A lone tryptophan, set among tyrosines and phenylalanines, is the landmark of this site on a cytochrome b5 heme-binding domain-containing protein from Chytridiomycetes.

Target sequence: MSFGNIKPGEGPDLPPGDKVFTAAELAQYNGESEGKPIYLAVKGVVYDVTKSAQMYGPTGGYKNFAGKDASMALGKSSTKIEDCVGDYSTLSAEQLDVLNKWEAFFKKKYNILGTVARS

The starting design is an 80-residue minibinder: NFYFGKFESTVKEVLKVVMKPGGDVEEKVKEIREIMKNLSEEEQEEIFDLAIEFLMENGLFDYAFYVHIILKEYRRVRAQ

Every structure and change in binding described here is computed, not measured.

The binder initially docks mainly through helix 4. Its Asp62 and Phe65 lie against that tryptophan, target Trp102, while its Tyr63 and Tyr66 cover target Met55. Helices 1 and 3 meet target Phe3. Each variant is compared with the incumbent, meaning the best design so far.

## Variant 1: position 45

With aspartate in place of Glu45, predicted affinity is essentially unaltered. This helix 3 position has no lasting contact with the target in either form, and the shorter side chain keeps its charge. The starting design remains the incumbent.

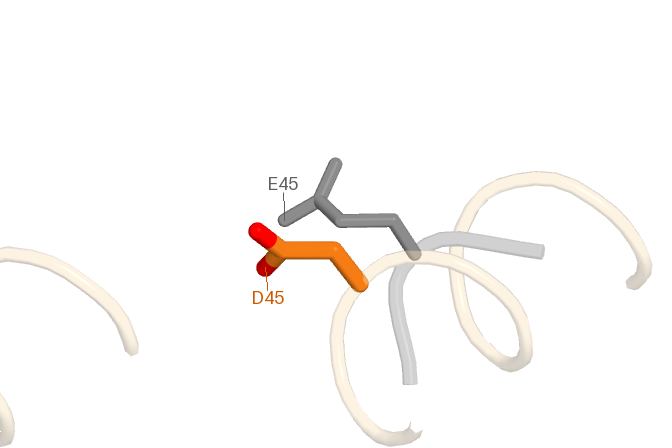
Aspartate (orange) in place of Glu45 (gray), with no target residue (blue in these close-ups) near enough to draw. Each close-up shows one of several predicted models, with close polar atoms joined by dashes; the text counts only contacts that most of the models share.

## Variant 2: position 15

In silico, serine in place of Leu15 should lower affinity. Leucine reaches from helix 1 to the ring of target Phe3, and small, polar serine loses that contact. Binder Met19 also loses its backbone hydrogen bond to target Gln54. New contacts from binder Met56 to target Met1 and Ser2 apparently do not compensate.

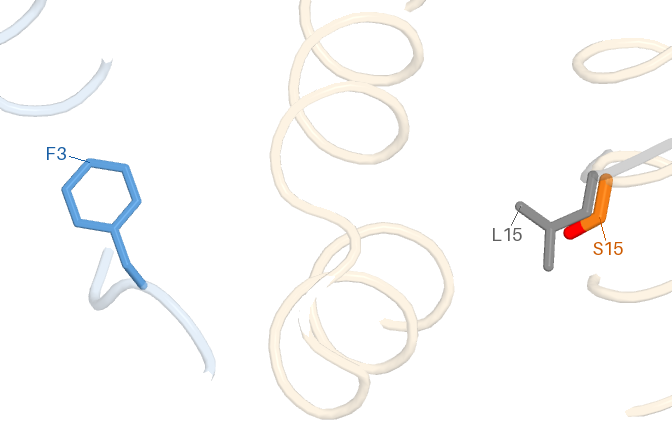
Serine in place of Leu15, beside target Phe3.

## Variant 3: position 63

Introduced into the incumbent, leucine in place of Tyr63 produces a large predicted loss in binding. The helix 4 tyrosine rests against target Gln54 and Met55 and hydrogen-bonds to the glutamine. Leucine's side chain cannot make that bond, which may be the cause, but the variant has no reliable pose to inspect.

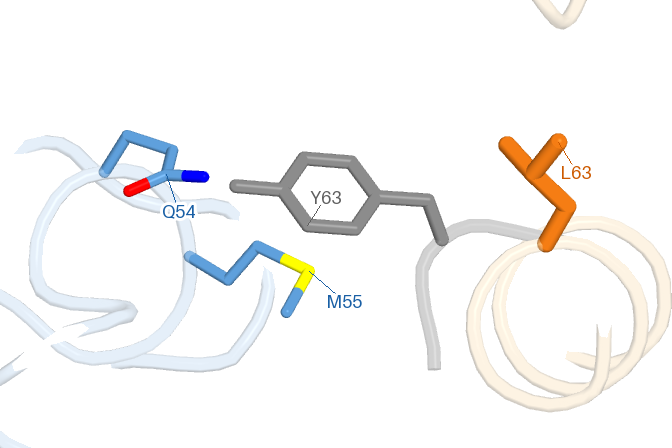
Leucine in place of Tyr63, with target Gln54 and Met55.

## Variant 4: position 62

With phenylalanine in place of Asp62, the binder is expected to bind far more loosely. Aspartate hydrogen-bonds to target Tyr56 and Tyr110 and forms a salt bridge with target Lys109. The variant cannot be placed with confidence. Aromatic as this pocket is, its hydroxyls and positive charge probably need a polar partner.

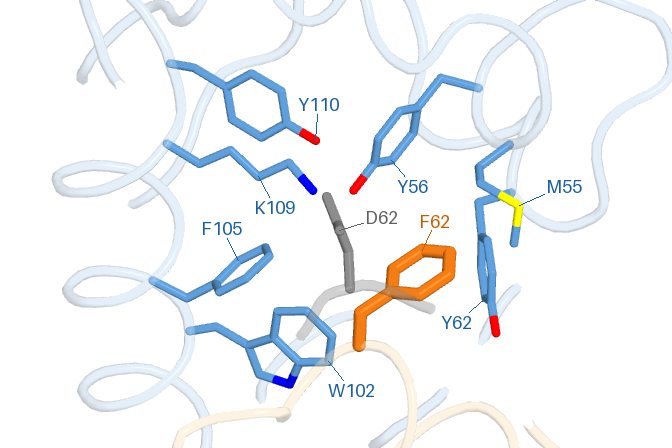
Phenylalanine in place of Asp62, among target Tyr56, Trp102, Lys109 and Tyr110.

## Variant 5: position 21

Predicted affinity is compromised by threonine in place of Pro21. Both residues only graze target Thr59 from a binder loop, so direct contacts do not explain the loss. The pose shifts, perhaps because the loop changes shape.

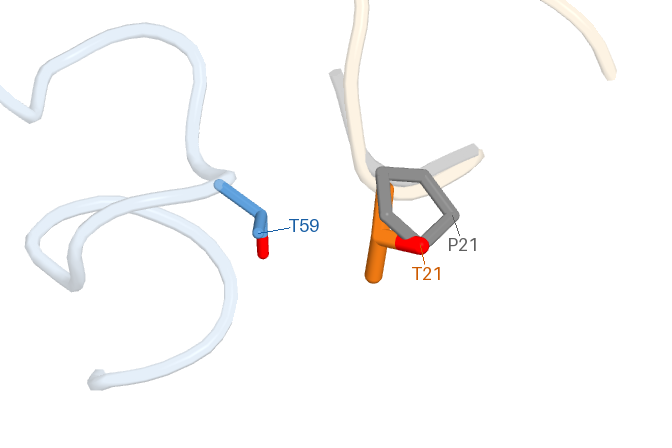
Threonine in place of Pro21, near target Thr59.

## Variant 6: positions 60 and 62

In silico, tryptophan in place of Leu60 together with glutamine in place of Asp62 should lower affinity. Loop position 60 trades target Ile6 for target Phe3. Glutamine keeps both hydrogen bonds to the tyrosine side chains but, being neutral, loses the salt bridge to target Lys109. The bond from binder Met19 to target Gln54 also goes. The missing charge is a plausible cause, though either mutation could be responsible.

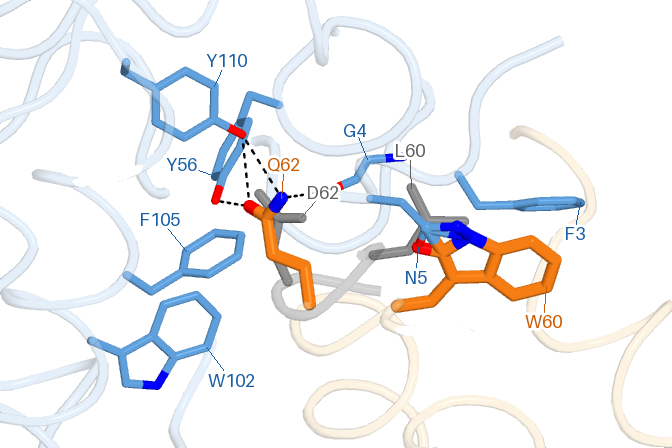
Tryptophan in place of Leu60 and glutamine in place of Asp62, with target Phe3, Tyr56 and Tyr110.

## Variant 7: positions 21 and 62

Introduced together, alanine in place of Pro21 and glutamate in place of Asp62 produce a large predicted gain in binding. Alanine settles against target Thr59, which proline only brushes. Glutamate keeps aspartate's hydrogen bonds, salt bridge and packing and, one methylene longer, also lies against target Tyr62. Binder Met19 loses its bond to target Gln54. This variant alone cannot divide the credit, and both mutations pass into the new incumbent.

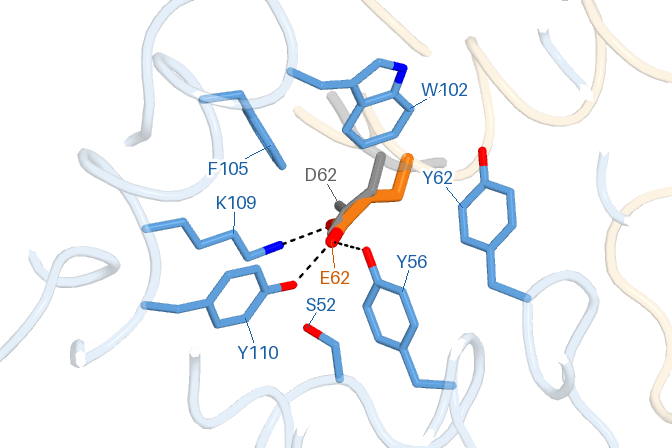
Glutamate in place of Asp62, among target Tyr56, Tyr62, Trp102, Lys109 and Tyr110.

## Variant 8: position 64

With leucine in place of Ala64, the modelled binder likely binds much more loosely. Alanine makes only glancing contact with target Met1, and leucine holds no steady contact, so the interface offers little explanation. Possibly the larger side chain crowds helix 4 against the rest of the binder.

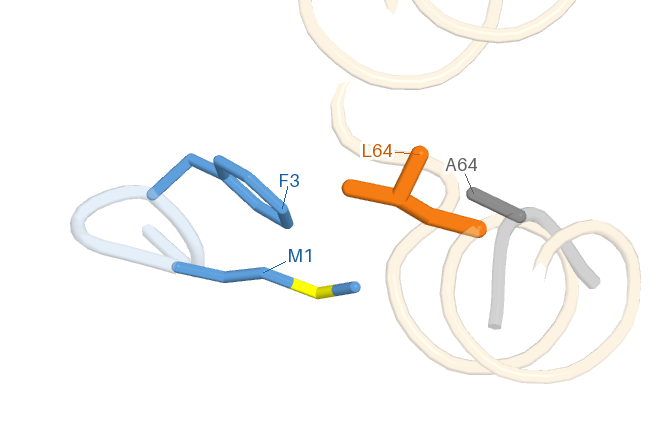
Leucine in place of Ala64, near target Met1 and Phe3.

## Variant 9: position 62

Predicted affinity is severely compromised by methionine in place of Glu62. No dependable pose emerges. Methionine is similarly long and flexible, but has no carboxylate for target Tyr56, Tyr110 and Lys109, which suggests that reach alone is insufficient.

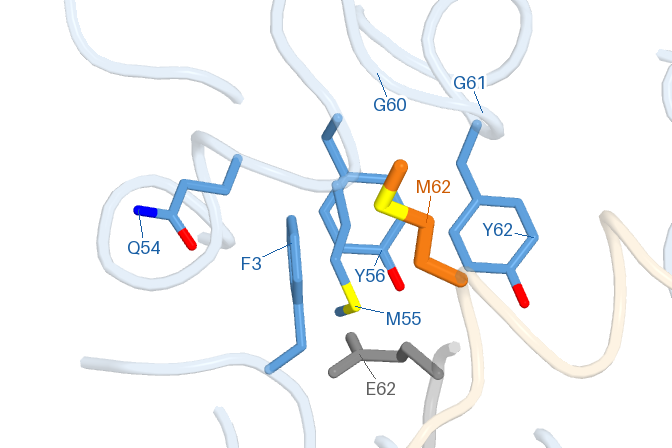
Methionine in place of Glu62, with target Gln54, Met55, Tyr56 and Tyr62.

## Variant 10: positions 62 and 65

In silico, lysine in place of Glu62 plus glycine in place of Phe65 should lower affinity sharply. The docking becomes uncertain. Lysine would bring a positive charge toward target Lys109, while glycine removes a ring that touches target Met1, Phe3, Ser77, Val98 and Trp102, and tends to destabilize helices. Either could account for the loss.

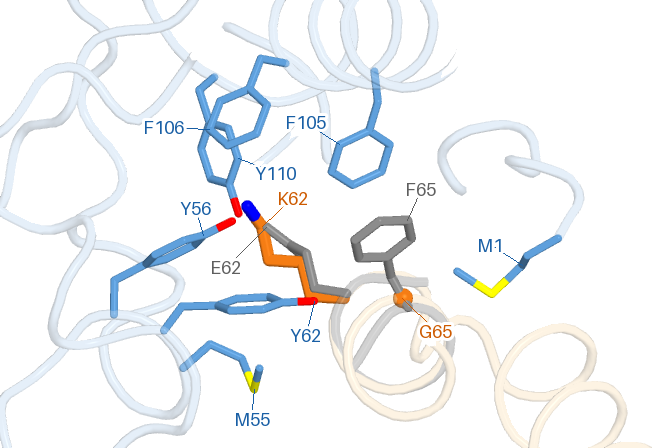
Lysine in place of Glu62 and glycine in place of Phe65, laid onto the earlier design's pose, with target Met1, Tyr56, Phe105 and Tyr110.

## Variant 11: position 62

Introduced into the incumbent, histidine in place of Glu62 produces a large computed loss in binding. Histidine can hydrogen-bond, but its rigid, mostly neutral ring probably cannot replace an acid that engages two target tyrosines and a lysine together. There is no trustworthy pose to check this against.

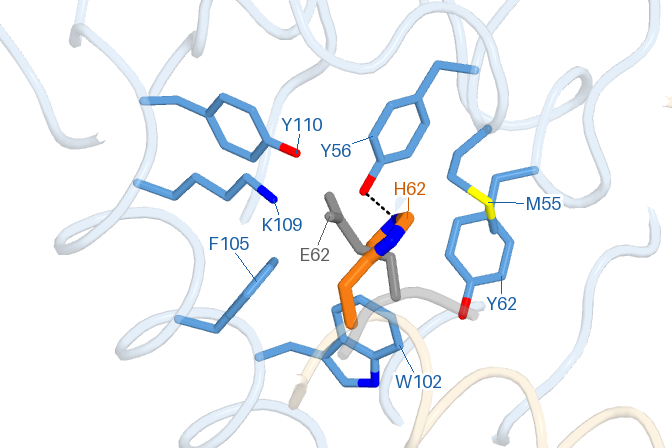
Histidine in place of Glu62, among target Tyr56, Trp102, Lys109 and Tyr110.

## Variant 12: position 62

With aspartate in place of Glu62, the binder is predicted to bind far more loosely. The hydrogen bonds and salt bridge survive, but packing against target Tyr62 and Trp102 disappears. Because binder Ala21 stays, this reversion isolates the value of glutamate. Its extra methylene seems to let it fill the aromatic pocket while reaching the polar partners.

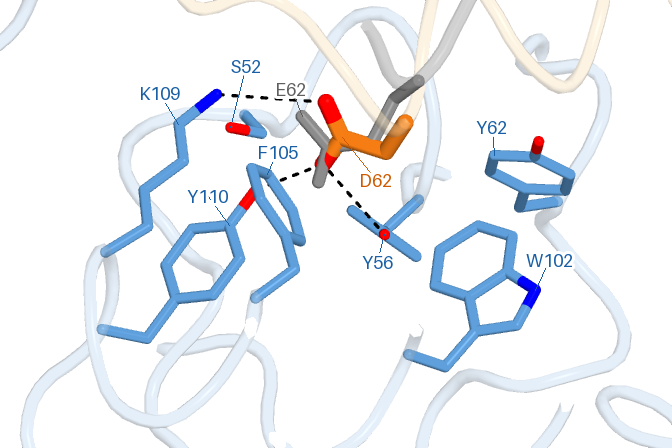
Aspartate in place of Glu62, with target Tyr56, Tyr62, Trp102 and Lys109.

## Variant 13: positions 21 and 61

For histidine in place of Ala21 with leucine in place of Phe61, predicted affinity is compromised. Histidine adds a hydrogen bond to target Thr59. Leucine keeps the helix 4 contacts with target Gly4 and Phe105 and adds target Phe3. These contacts do not explain the loss, and neither mutation can be singled out.

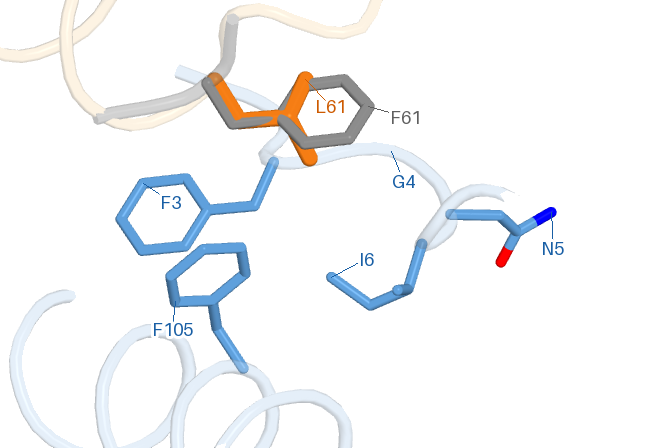
Leucine in place of Phe61, with target Phe3, Gly4 and Phe105.

## Variant 14: positions 56 and 66

In silico, phenylalanine in place of both Met56 and Tyr66 should leave affinity about the same. Binder position 56 still touches target Phe3. The ring at 66 still covers target Met55, Gly61 and Tyr62, and its backbone hydrogen bond persists, so the hydroxyl looks dispensable. Neither mutation is kept.

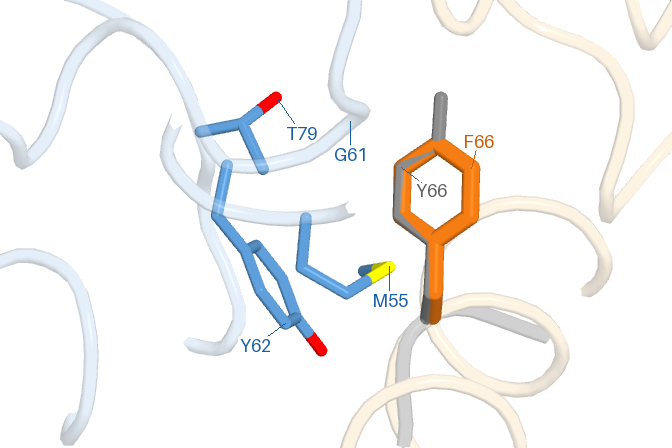
Phenylalanine in place of Tyr66, with target Met55, Gly61, Tyr62 and Thr79.

## Variant 15: position 61

Introduced into the incumbent, tyrosine in place of Phe61 produces a predicted gain in binding. The ring stays against target Gly4 and Phe105, and the residue adds packing with target Phe3 and a hydrogen bond to the backbone of target Asn5. Binder Met56 also picks up target Met1. A polar tip may suit this spot beside the target's N-terminal loop. This variant becomes the incumbent.

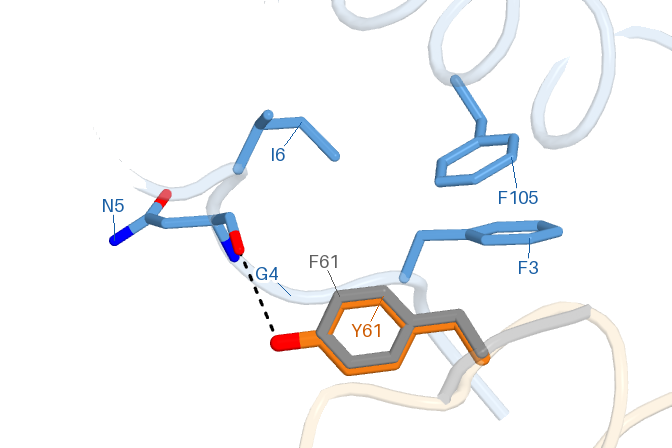
Tyrosine in place of Phe61, with target Phe3, Gly4, Asn5 and Phe105.

## Variant 16: position 62

With aspartate in place of Glu62, now beside binder Tyr61, the binder is expected to bind much more loosely. Again the polar bonds remain while contact with target Trp102 and packing against target Tyr62 go. Binder Tyr61 gains target Ile6, and binder Met56 moves from target Met1 to Phe3, but these adjustments apparently cannot offset the shorter acid.

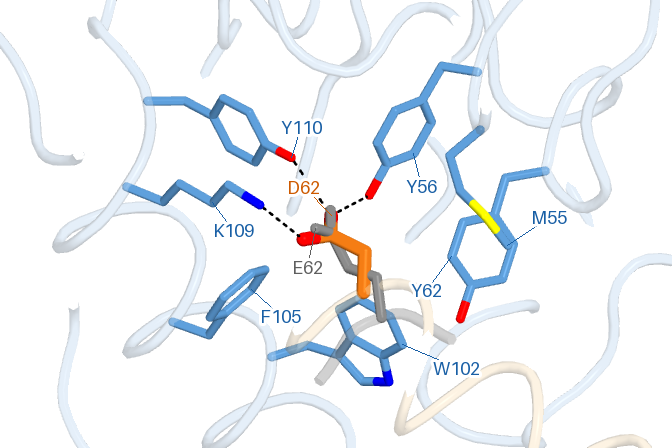
Aspartate in place of Glu62, among target Tyr56, Tyr62, Trp102 and Phe105.

## Variant 17: position 61

Predicted affinity is roughly unaltered by glutamate in place of Tyr61. Of tyrosine's target partners, glutamate keeps only Phe105, and the pose shifts. Binder Glu62 trades packing against target Trp102 for Tyr110, binder Phe65 gains target Phe105, and binder Met56 and Phe65 leave target Met1. The rearrangement may compensate, so the bond to target Asn5 appears not to be essential. Tyrosine stays.

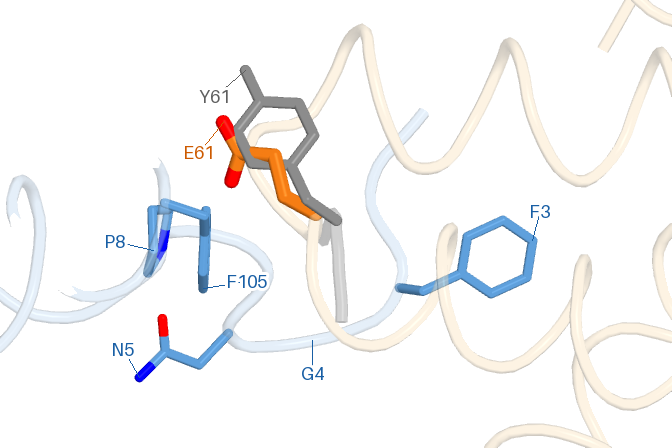
Glutamate in place of Tyr61, with target Phe3, Asn5 and Phe105.

## Variant 18: position 69

In silico, glutamine in place of Ile69 should lower affinity greatly. Isoleucine sits against target Ser77, and the variant has no convincing docked arrangement. That modest contact hardly explains so large an effect, though the branched hydrophobic side chain may also help seat helix 4.

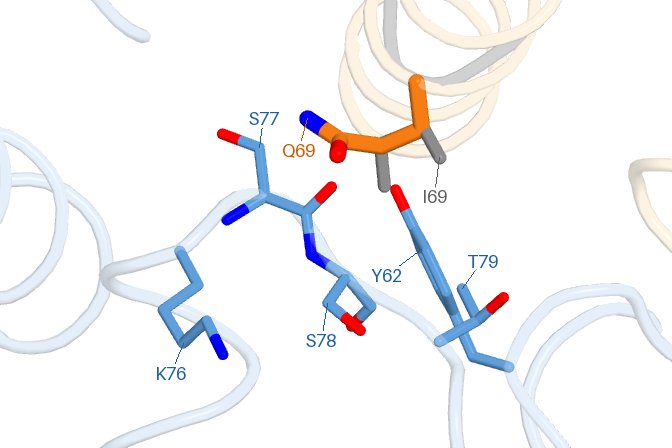
Glutamine in place of Ile69, laid onto the earlier design's pose, near target Lys76, Ser77 and Thr79.

## Variant 19: positions 63 and 65

Introduced together, lysine in place of Tyr63 and tryptophan in place of Phe65 produce little net change in predicted binding. Lysine no longer packs against target Gln54, but keeps the hydrogen bond to it and the contact with target Met55. Tryptophan retains target Met1, Val98 and Trp102 and adds Phe3, while binder Glu62 loses its packing against target Tyr62. The mutations may each be tolerated or may cancel out, and neither is kept.

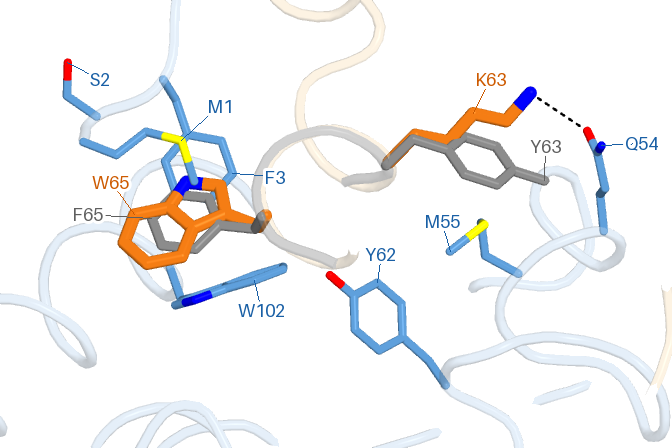
Lysine in place of Tyr63 and tryptophan in place of Phe65, with target Phe3, Gln54, Met55 and Trp102.

## What this target wants

The best design overall is variant 15, with alanine in place of Pro21, tyrosine in place of Phe61 and glutamate in place of Asp62. Its interface is modelled with confidence, and it is predicted to bind far better than the starting design.

Final sequence: NFYFGKFESTVKEVLKVVMKAGGDVEEKVKEIREIMKNLSEEEQEEIFDLAIEFLMENGLYEYAFYVHIILKEYRRVRAQ

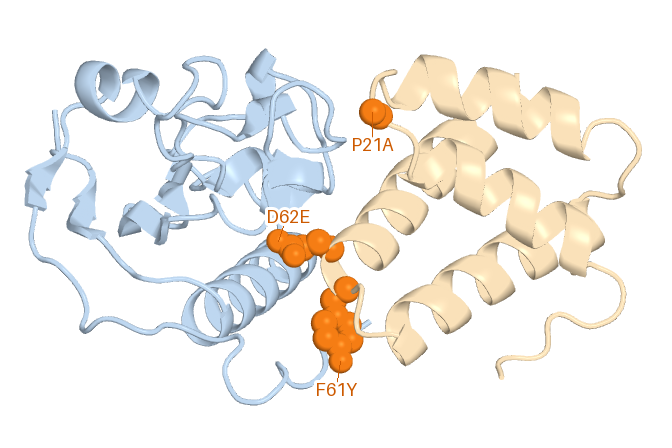
The whole final complex, with the target pale blue, the binder pale orange and side chains that differ from the start as orange spheres.

The predictions favor an interface carried by binder helix 4 and centered on glutamate at position 62. It appears to combine the charge for target Lys109, acceptors for target Tyr56 and Tyr110, and enough length to fill the aromatic pocket around target Trp102.

At binder position 61 they favor a polar-tipped side chain against target Phe105, with tyrosine and glutamate faring similarly. Position 63 seems to need a hydrogen bond to target Gln54 along with contact to target Met55. Aromatic rings suit position 65, over target Val98 and Trp102, and position 66, over target Met55, Gly61 and Tyr62. Position 64 is best left small and position 69 hydrophobic. Outside this helix, binder Leu15 is worth keeping, while the separate contribution of Ala21 is unresolved.

Above all, the predictions argue against shortening, neutralizing or reversing the charge of the acid at binder position 62. They also disfavor leucine at 63 or 64, glutamine at 69, serine at 15 and threonine at 21.